A binder for this site on an RGS domain-containing protein from Hydroidolina had to cover exposed nonpolar groups while accommodating the polar ones around them. The surface combined loops bearing phenylalanine, isoleucine, proline and valine with helical glutamines, and it carried charges of both signs. All structures and binding outcomes described here were computed, not measured.

Target sequence: MYTSSTISNSSCGFDPCSEEKSMGGGSSAIAPEEQSNRSCEKRSKKSNTSSSTCCGCFSMDGHYSEDEEDIEKRTLREEARSWANNFERLLRHNVGQKVFQEFLQAQFSDENLRFWIEAEKYLNMTEEERMKRAKSLYEDFVSSISPCEVSLDAYHRNQIEKEMDTAPKNLFKNAQDYIYCLMYRDCFPRFLKSKLYKRLCR

Starting minibinder, 81 residues: MSAFERILDDIERRAGKGITVRQVKAIMRQTLLAAEEGRLTDDESDRLVSALRRVISRFPHEAKRAHTQANLAQLVAALRQ

Structure prediction before any mutation:
């Protein structure tokens, strides 16, 4: 269970990761954020504001790109701040995922995140692709002899071993959700306190 | 008990019981954190690295040993900052 009890978890047995899984397309919240690509719209709006009468614009640091870069920096700061309350949003954001991986690599362990990413790709594969990928994904992250073995318990490992010959679409899904919850409970609070994250939010 | 004594004791205790790759990585994280917080001298850091190197060299599985040795090199580089 999520009992990083000193952080935000009230230790009442709730499983916020299950809630996110059951929300059916947690990407829907992310999709509106991506679709709102207001950074792009703000970019063009900033560049065409009526206040452009300032001849010389000499107090600006950048030529025409200054407003667009400033909008993008503000947008990224706001995005990064939103991650504090939405781990799934962090994992699905291009910059967020890369920064979280950088944090985990500095902590000597990014195998759980790498597995989560590969399991997500597997979910979107065709049956033919899954038949080709299932064994290598198991060998890379699930096998007890792998140097990159992820933090699965015996239940999830055994479930995968029993079903991998047919490479069903959901072969790694339960393990992926388990690993998501481990990262949410153990890694995510430390990431939010890191200098790496704090610099993005300034 | 000092951060050095706690970490070294943890290494020695776990080494006697068959330490895992994951446990070694957790100890590496504790070592780096203690060093960043100024709770380890350079000599104490060197001694912890030496203890970890010995434990890792005894891993029976070559791929796990090589992987964890690379992580130890990463720790050494980070401690030199």
């Amino acid at each position: 269970m999520y009992t990083s009890s000193t952080i935000s978890n009230s230790s009442c047995g709730f499983d916020p990761c299950s809630e996110e899984k059951s929300m059916g397309g947690g990407s829907s919240a992310i999709a509106p954020e991506e679709q709102s690509n207001r950074s792009c719209e703000k970019r063009s709006k900033k560049s065409n504001t009526s206040s452009s009468t300032c001849c010389g614009c000499f107090s600006m640091d950048g030529h025409y790109s200054e407003d667009e870069e400033d909008i993008e920096k503000r947008t990224l700061r706001e995005e990064a701040r939103s991650w504090a309350n939405n781990f799934e949003r962090l994992l699905r954001h291009n910059v967020g995922q890369k920064v979280f991986q950088e944090f985990l690599q500095a902590q000597f362990s990014d195998e759980n995140l790498r597995f989560w990413i590969e399991a997500e790709k597997y979910l979107n594969m065709t049956e033919e692709e899954r038949m080709k990928r299932a064994k290598s994904l198991y060998e890379d992250f699930v096998s007890s002899i792998s140097p990159c073995e992820v933090s699965l318990d015996a239940y999830h490992r055994n479930q995968i071993e029993k079903e991998m010959d047919t490479a069903p679409k959901n072969l790694f899904k339960n393990a992926q959700d388990y690993i998501y919850c481990l990262m949410y409970r153990d890694c995510f609070p430390r990431f939010l306190k890191s200098k790496l994250y704090k610099r993005l939010c300034r | 008990m000092s951060a050095f004594e706690r970490i070294l004791d943890d290494i020695e205790r776990r080494a006697g019981k068959g330490i895992t790759v994951r446990q070694v990585k957790a100890i590496m994280r504790q070592t780096l954190l203690a060093a960043e917080e100024g709770r380890l001298t350079d000599d104490e850091s060197d001694r912890l690295v030496s203890a970890l190197r010995r434990v890792i060299s005894r891993f029976p599985h070559e791929a796990k040993r090589a992987h964890t040795q690379a992580n130890l090199a990463q720790l050494v580089a980070a401690l030199r900052q």

The starting design met the target through helices 2 and 4 and a loop residue. Binder K25, M28, R29, L32, Q74 and L75 surrounded target F108, while binder H61, A63, K64 and H67 lay against target I145 and P147. Binder R22 and K25 both formed salt bridges with target E111. All mutations were in the binder, and each mutant was built from and compared with the reference, the best design up to that point.

## L32F

L32F counted as a loser for predicted target binding. Binder L32, in helix 2, had rested against target F108, whereas the phenylalanine only grazed that ring and the binder shifted. Two aromatic rings can pack well, but the larger, more rigid side chain apparently found no suitable geometry here. The starting design remained the reference.

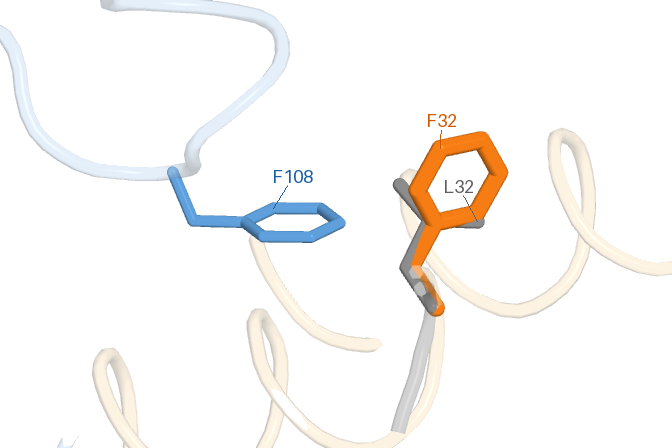
L32F near target F108, with the old binder laid onto the new pose, the old side chain in gray, the new one in orange and target residues in blue. These views use one predicted model apiece and draw its polar contacts as dashes; the text goes by what most predictions agree on, which may be fewer bonds.

## K25E+L75N

In summary, K25E+L75N was a large predicted setback. Binder K25 in helix 2 and L75 in helix 4 had both packed against target F108, with the lysine also pairing with target E111. The mutant could not be placed reliably on the target, so its contacts were unknown. Glutamate would face a like charge at E111, and asparagine would put a polar amide beside the ring. Either could have contributed, and neither was kept.

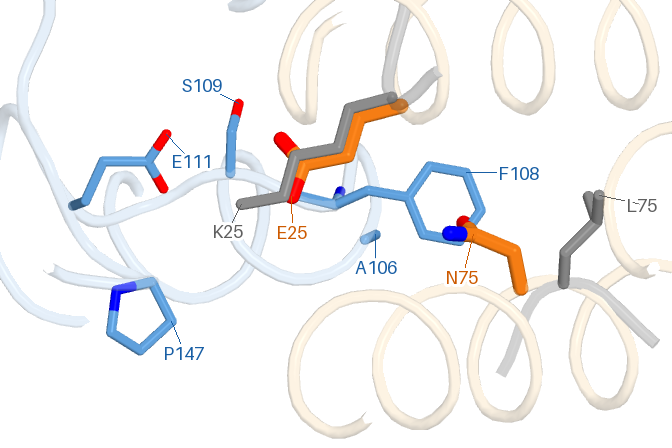
K25E+L75N laid onto the earlier design's pose, with target F108, E111 and their neighbours.

## A63Y+H67M

In mutant A63Y+H67M, predicted binding was greatly diminished. Both helix 4 positions had contacted target P147. Methionine preserved that packing, but tyrosine made no consistent contact and may have been too bulky for the place alanine had occupied. Binder R22 also lost its hydrogen bond to target S151, and binder R29 lost its bond to the backbone of target Q107. The two mutations were not tested separately, and the reference was unchanged.

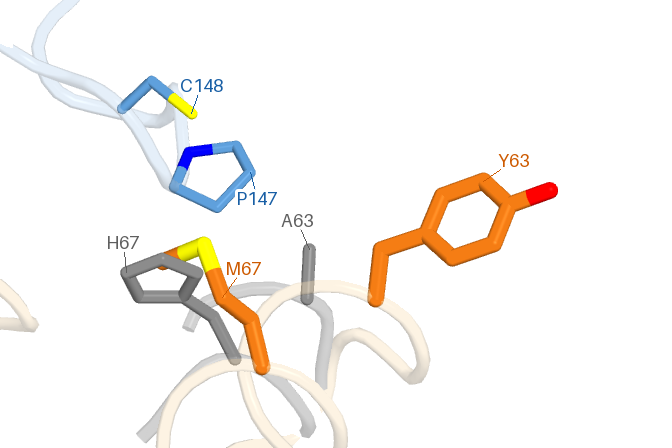
A63Y+H67M with target P147 and C148.

## L33W

L33W counted as a winner for predicted target binding. The helix 2 leucine had made no lasting contact, whereas tryptophan hydrogen-bonded to target Q107 and packed against target R190. An indole suits such a pair, offering an NH donor to glutamine and a broad face to arginine.

The binder shifted, moving its R29 away from the like charge of target R190. In exchange, binder L32 lost its packing on target F108, and binder R22 lost its hydrogen bond to target S151 and approached target R157. The gains seemed to outweigh these costs, and L33W became the reference.

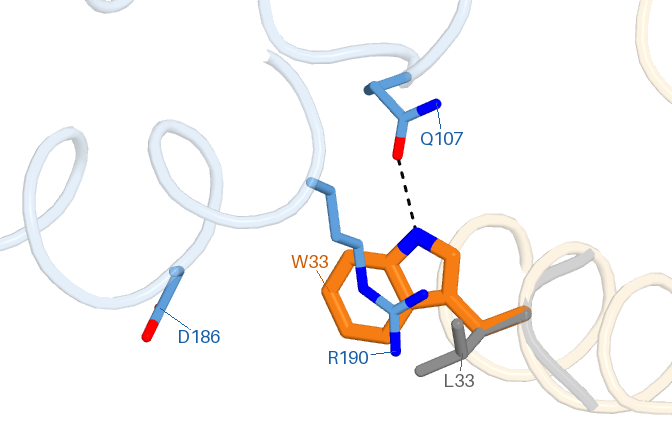
L33W with target Q107, D186 and R190, the old binder laid onto the new pose.

## W33S

W33S amounted to a setback in predicted binding. Serine held neither of the tryptophan's contacts with target Q107 and R190, probably because its hydroxyl lay too close to the helix to reach them. As the pose moved, binder L32 regained its packing on target F108, but binder R29 again came near the positive charge of R190. W33 was retained.

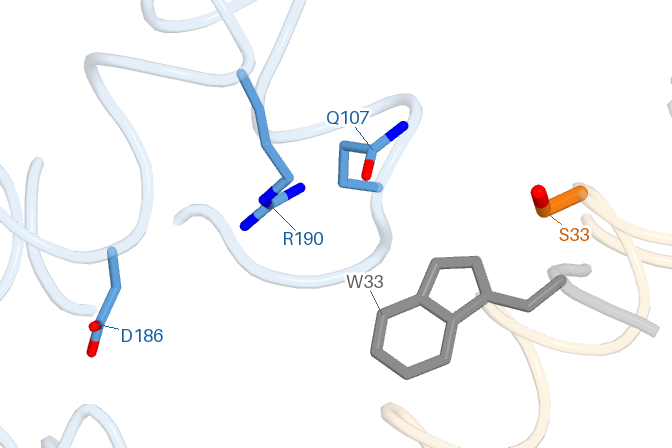
W33S with target Q107, D186 and R190.

## E36Y

With E36Y, modelled binding was diminished. Neither glutamate nor tyrosine at this helix 2 position engaged the target consistently. The binder shifted and its K64 gained packing against target S146, so the contacts did not explain the decline. The mutation was discarded.

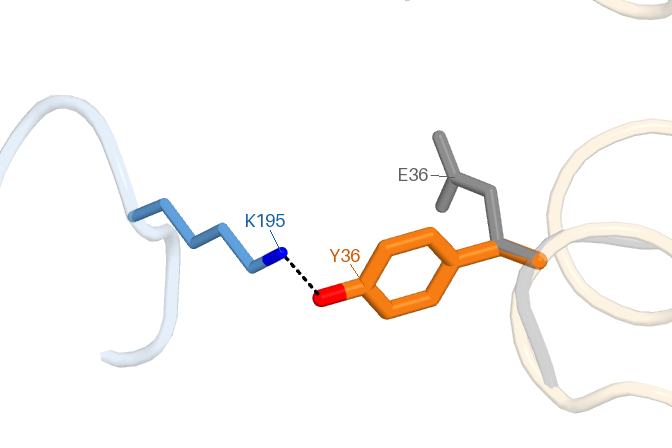
E36Y with target K195, the old binder laid onto the new pose.

## W33Q

W33Q was a loser in terms of expected binding. Glutamine can donate a hydrogen bond, but it lacks an aromatic face, and it kept no stable contact with target Q107 or R190. In the shifted pose, binder R22 recovered its hydrogen bond to target S151, and binder R29 and L32 packed against target F108. These gains did not appear to compensate for the indole, and the reference kept W33.

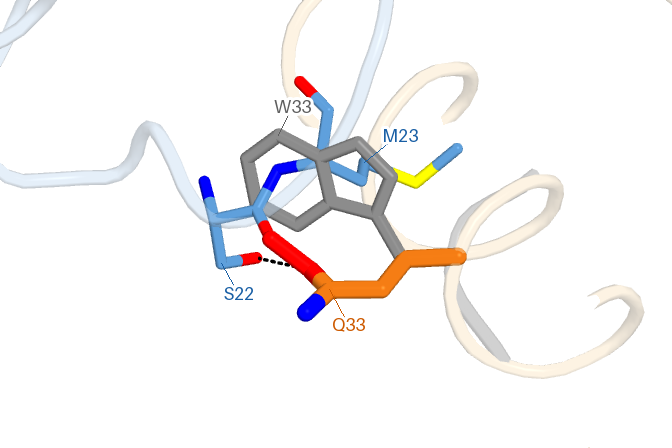
W33Q with target S22 and M23, the old binder laid onto the new pose.

## R22I+W33D

The outcome for R22I+W33D was a large predicted setback. In the reference, binder R22 of helix 2 formed a salt bridge with target E149 and packed against target S151, although it sat near target R157. Isoleucine only brushed target E149, V150 and S151. Aspartate at binder position 33 lost the tryptophan's contacts and formed no salt bridge with target R190, perhaps for lack of reach.

The shifted binder gained packing from L32 to target F108 and from A63 to target P147. Losing W33 had already proved costly, but the share due to R22I was unresolved. Neither mutation was carried forward.

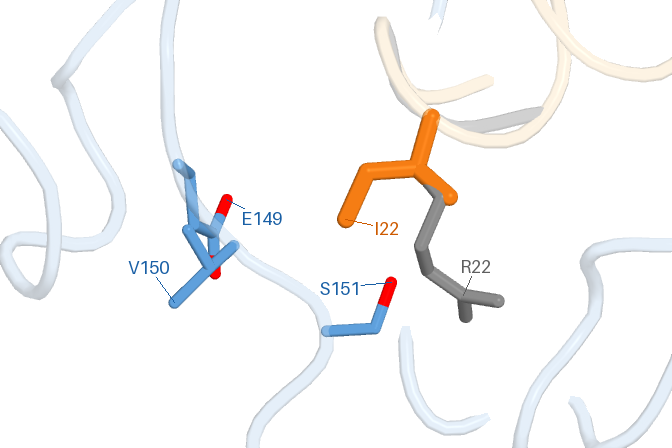
The R22I mutation with target E149, V150 and S151, the old binder laid onto the new pose.

## W33R+E36Y

Mutant W33R+E36Y showed sharply diminished predicted binding. Arginine replaced the tryptophan's hydrogen bond and packing with a positive charge close to target R190, a likely source of repulsion. Binder Y36 made only glancing contact with target K195, and binder R22 gained a hydrogen bond to the backbone of target V150 as the pose shifted. Since E36Y had been unfavorable alone, both mutations may have contributed. The reference stood.

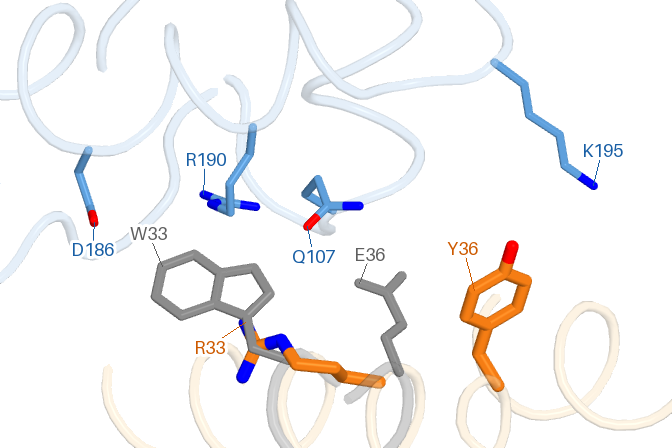
W33R+E36Y with target Q107, D186, R190 and K195.

## K25G+R29E

K25G+R29E was a heavy loser for predicted binding. In helix 2 of the reference, K25 packed against target F108, paired with target E111 and hydrogen-bonded to the backbone of target P147, while R29 lay against target Q107. No dependable pose emerged for the mutant. Glycine leaves no side chain for packing and tends to destabilize helices, and glutamate reversed the charge at position 29, but these effects could not be separated. Both mutations were dropped.

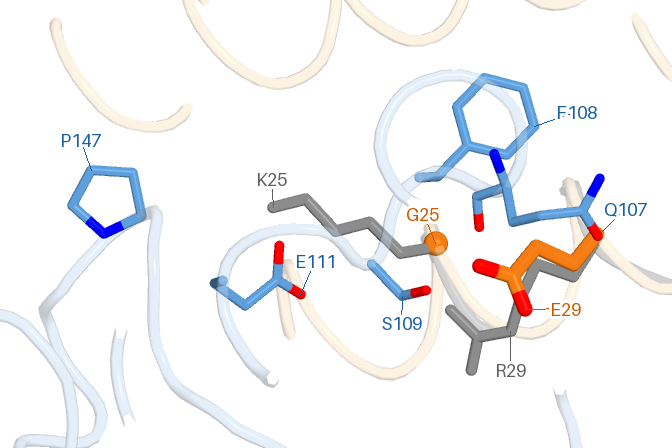
K25G+R29E laid onto the earlier design's pose, with target Q107, F108, S109, E111 and P147.

## R29N+H67W

Overall, R29N+H67W was a major setback in computed binding. Asparagine exchanged the arginine's packing on target Q107 for hydrogen bonds to that residue's backbone and side chain and to target R190. In helix 4, tryptophan lost the histidine's contact with target P147, and the binder shifted. The new polar bonds may not have repaid the lost packing, although neither mutation was isolated. The reference was unchanged.

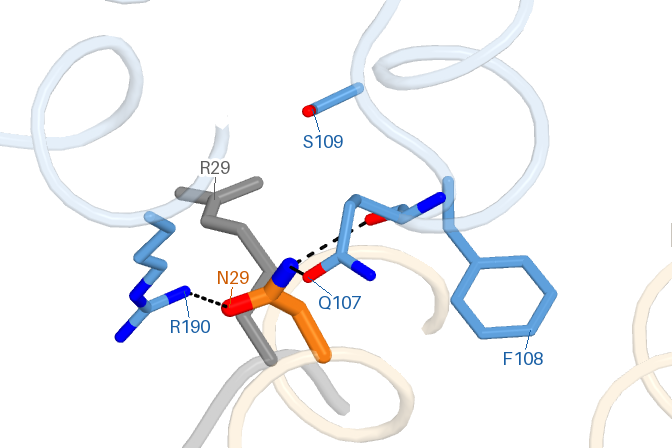
The R29N mutation with target Q107, F108, S109 and R190.

## R29P

In mutant R29P, expected binding was diminished. The packing of binder R29 against target Q107 disappeared, and the binder adopted a different pose in which the proline backbone accepted a hydrogen bond from target R190. Proline lacks the backbone NH needed within a helix, so distortion of helix 2 may have added to the loss of the long side chain. R29 was retained.

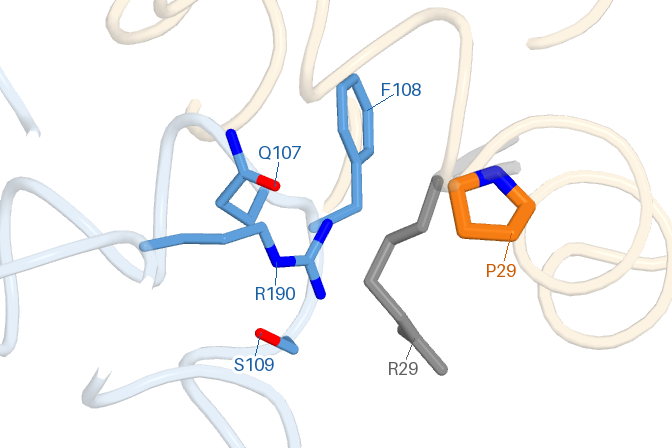
R29P with target Q107, F108, S109 and R190.

## W33Y+N71D

W33Y+N71D counted as a loser for modelled binding. Tyrosine reproduced the hydrogen bond to target Q107 and the packing on target R190, and it also packed against Q107. Aspartate in helix 4 contacted target F108 as asparagine had, although the pose shifted. The contacts therefore gave no clear explanation. A smaller ring at position 33 or a charge beside F108 might have been responsible, and neither mutation was adopted.

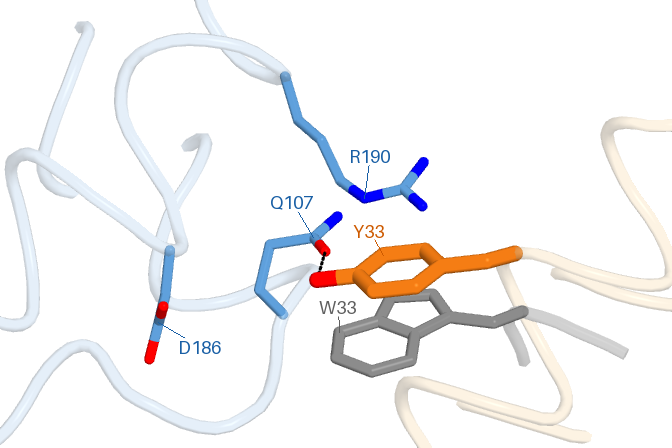
The W33Y mutation with target Q107, D186 and R190.

## R22P+K25A

R22P+K25A amounted to an improvement in predicted binding. Proline gave up the arginine's salt bridge with target E149 but packed against target E149, V150 and S151, and it removed a positive charge from near target R157. Its place near the start of helix 2, where proline is more easily tolerated, may have mattered. Alanine still contacted target F108, without the lysine's salt bridge to target E111 or hydrogen bond to the backbone of target P147.

The pose shifted, possibly because two compact side chains let the helix settle closer. Neither mutation could be credited alone, and both joined W33 in the new reference.

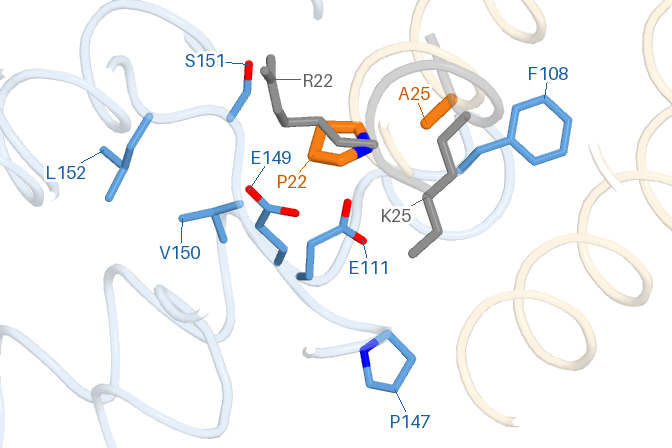
R22P+K25A with target F108, E111, P147 and E149 through L152.

## R14I+L32A

With R14I+L32A, predicted binding was diminished. Binder R14 in helix 1 had only skimmed target Y2, and binder L32 had lightly touched target A106, Q107 and F108. Neither replacement held a consistent contact, and the pose moved. Such marginal contacts explained the decline poorly, although either original residue might have supported the binder's own fold. The pair was not kept.

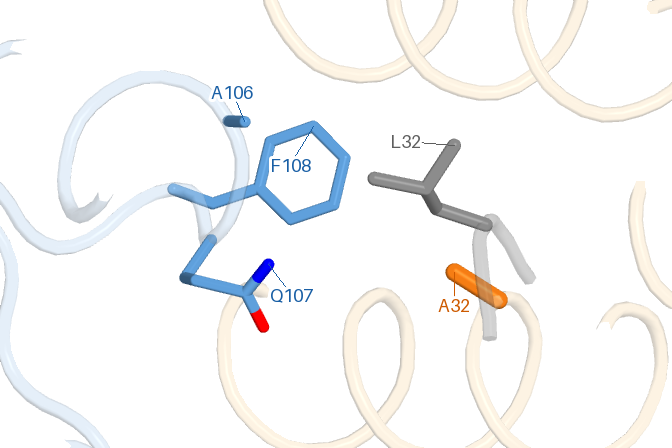
The L32A mutation with target A106, Q107 and F108.

## Final design and site requirements

The best design was R22P+K25A+L33W. Its predicted binding was far better than that of the starting design, and its interface was modelled with confidence.

Final sequence: MSAFERILDDIERRAGKGITVPQVAAIMRQTLWAAEEGRLTDDESDRLVSALRRVISRFPHEAKRAHTQANLAQLVAALRQ

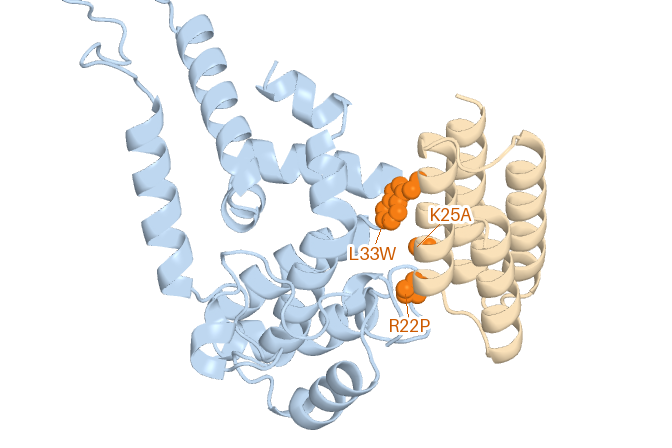
The final complex, with the target in pale blue, the binder in pale orange and side chains that differ from the start as orange spheres.

The predictions favored a binder that enclosed target F108 with A25, M28, N71, Q74 and L75, and covered target P147 with A63, K64 and H67. Binder Q74, K64 and H67 added hydrogen bonds to the backbone of target Q105, S144 and P147, respectively, and binder E37 paired with target R190. Several of these positions were never varied, so their importance rested on contacts alone.

The clearest preference was for a large aromatic hydrogen-bond donor at binder position 33, with tryptophan spanning target Q107 and R190. The predictions also favored the compact pair P22 and A25, against target E149 to S151 and F108, along with the long R29 side chain on target Q107, leucine at 32 and glutamate at 36. They disfavored small or flexible polar residues at 33, phenylalanine at 32 and proline at 29. On the weaker evidence of paired mutations, they also argued against a charge at 33, bulky rings at 63 or 67, glutamate or glycine at 25, and added polarity or charge beside target F108.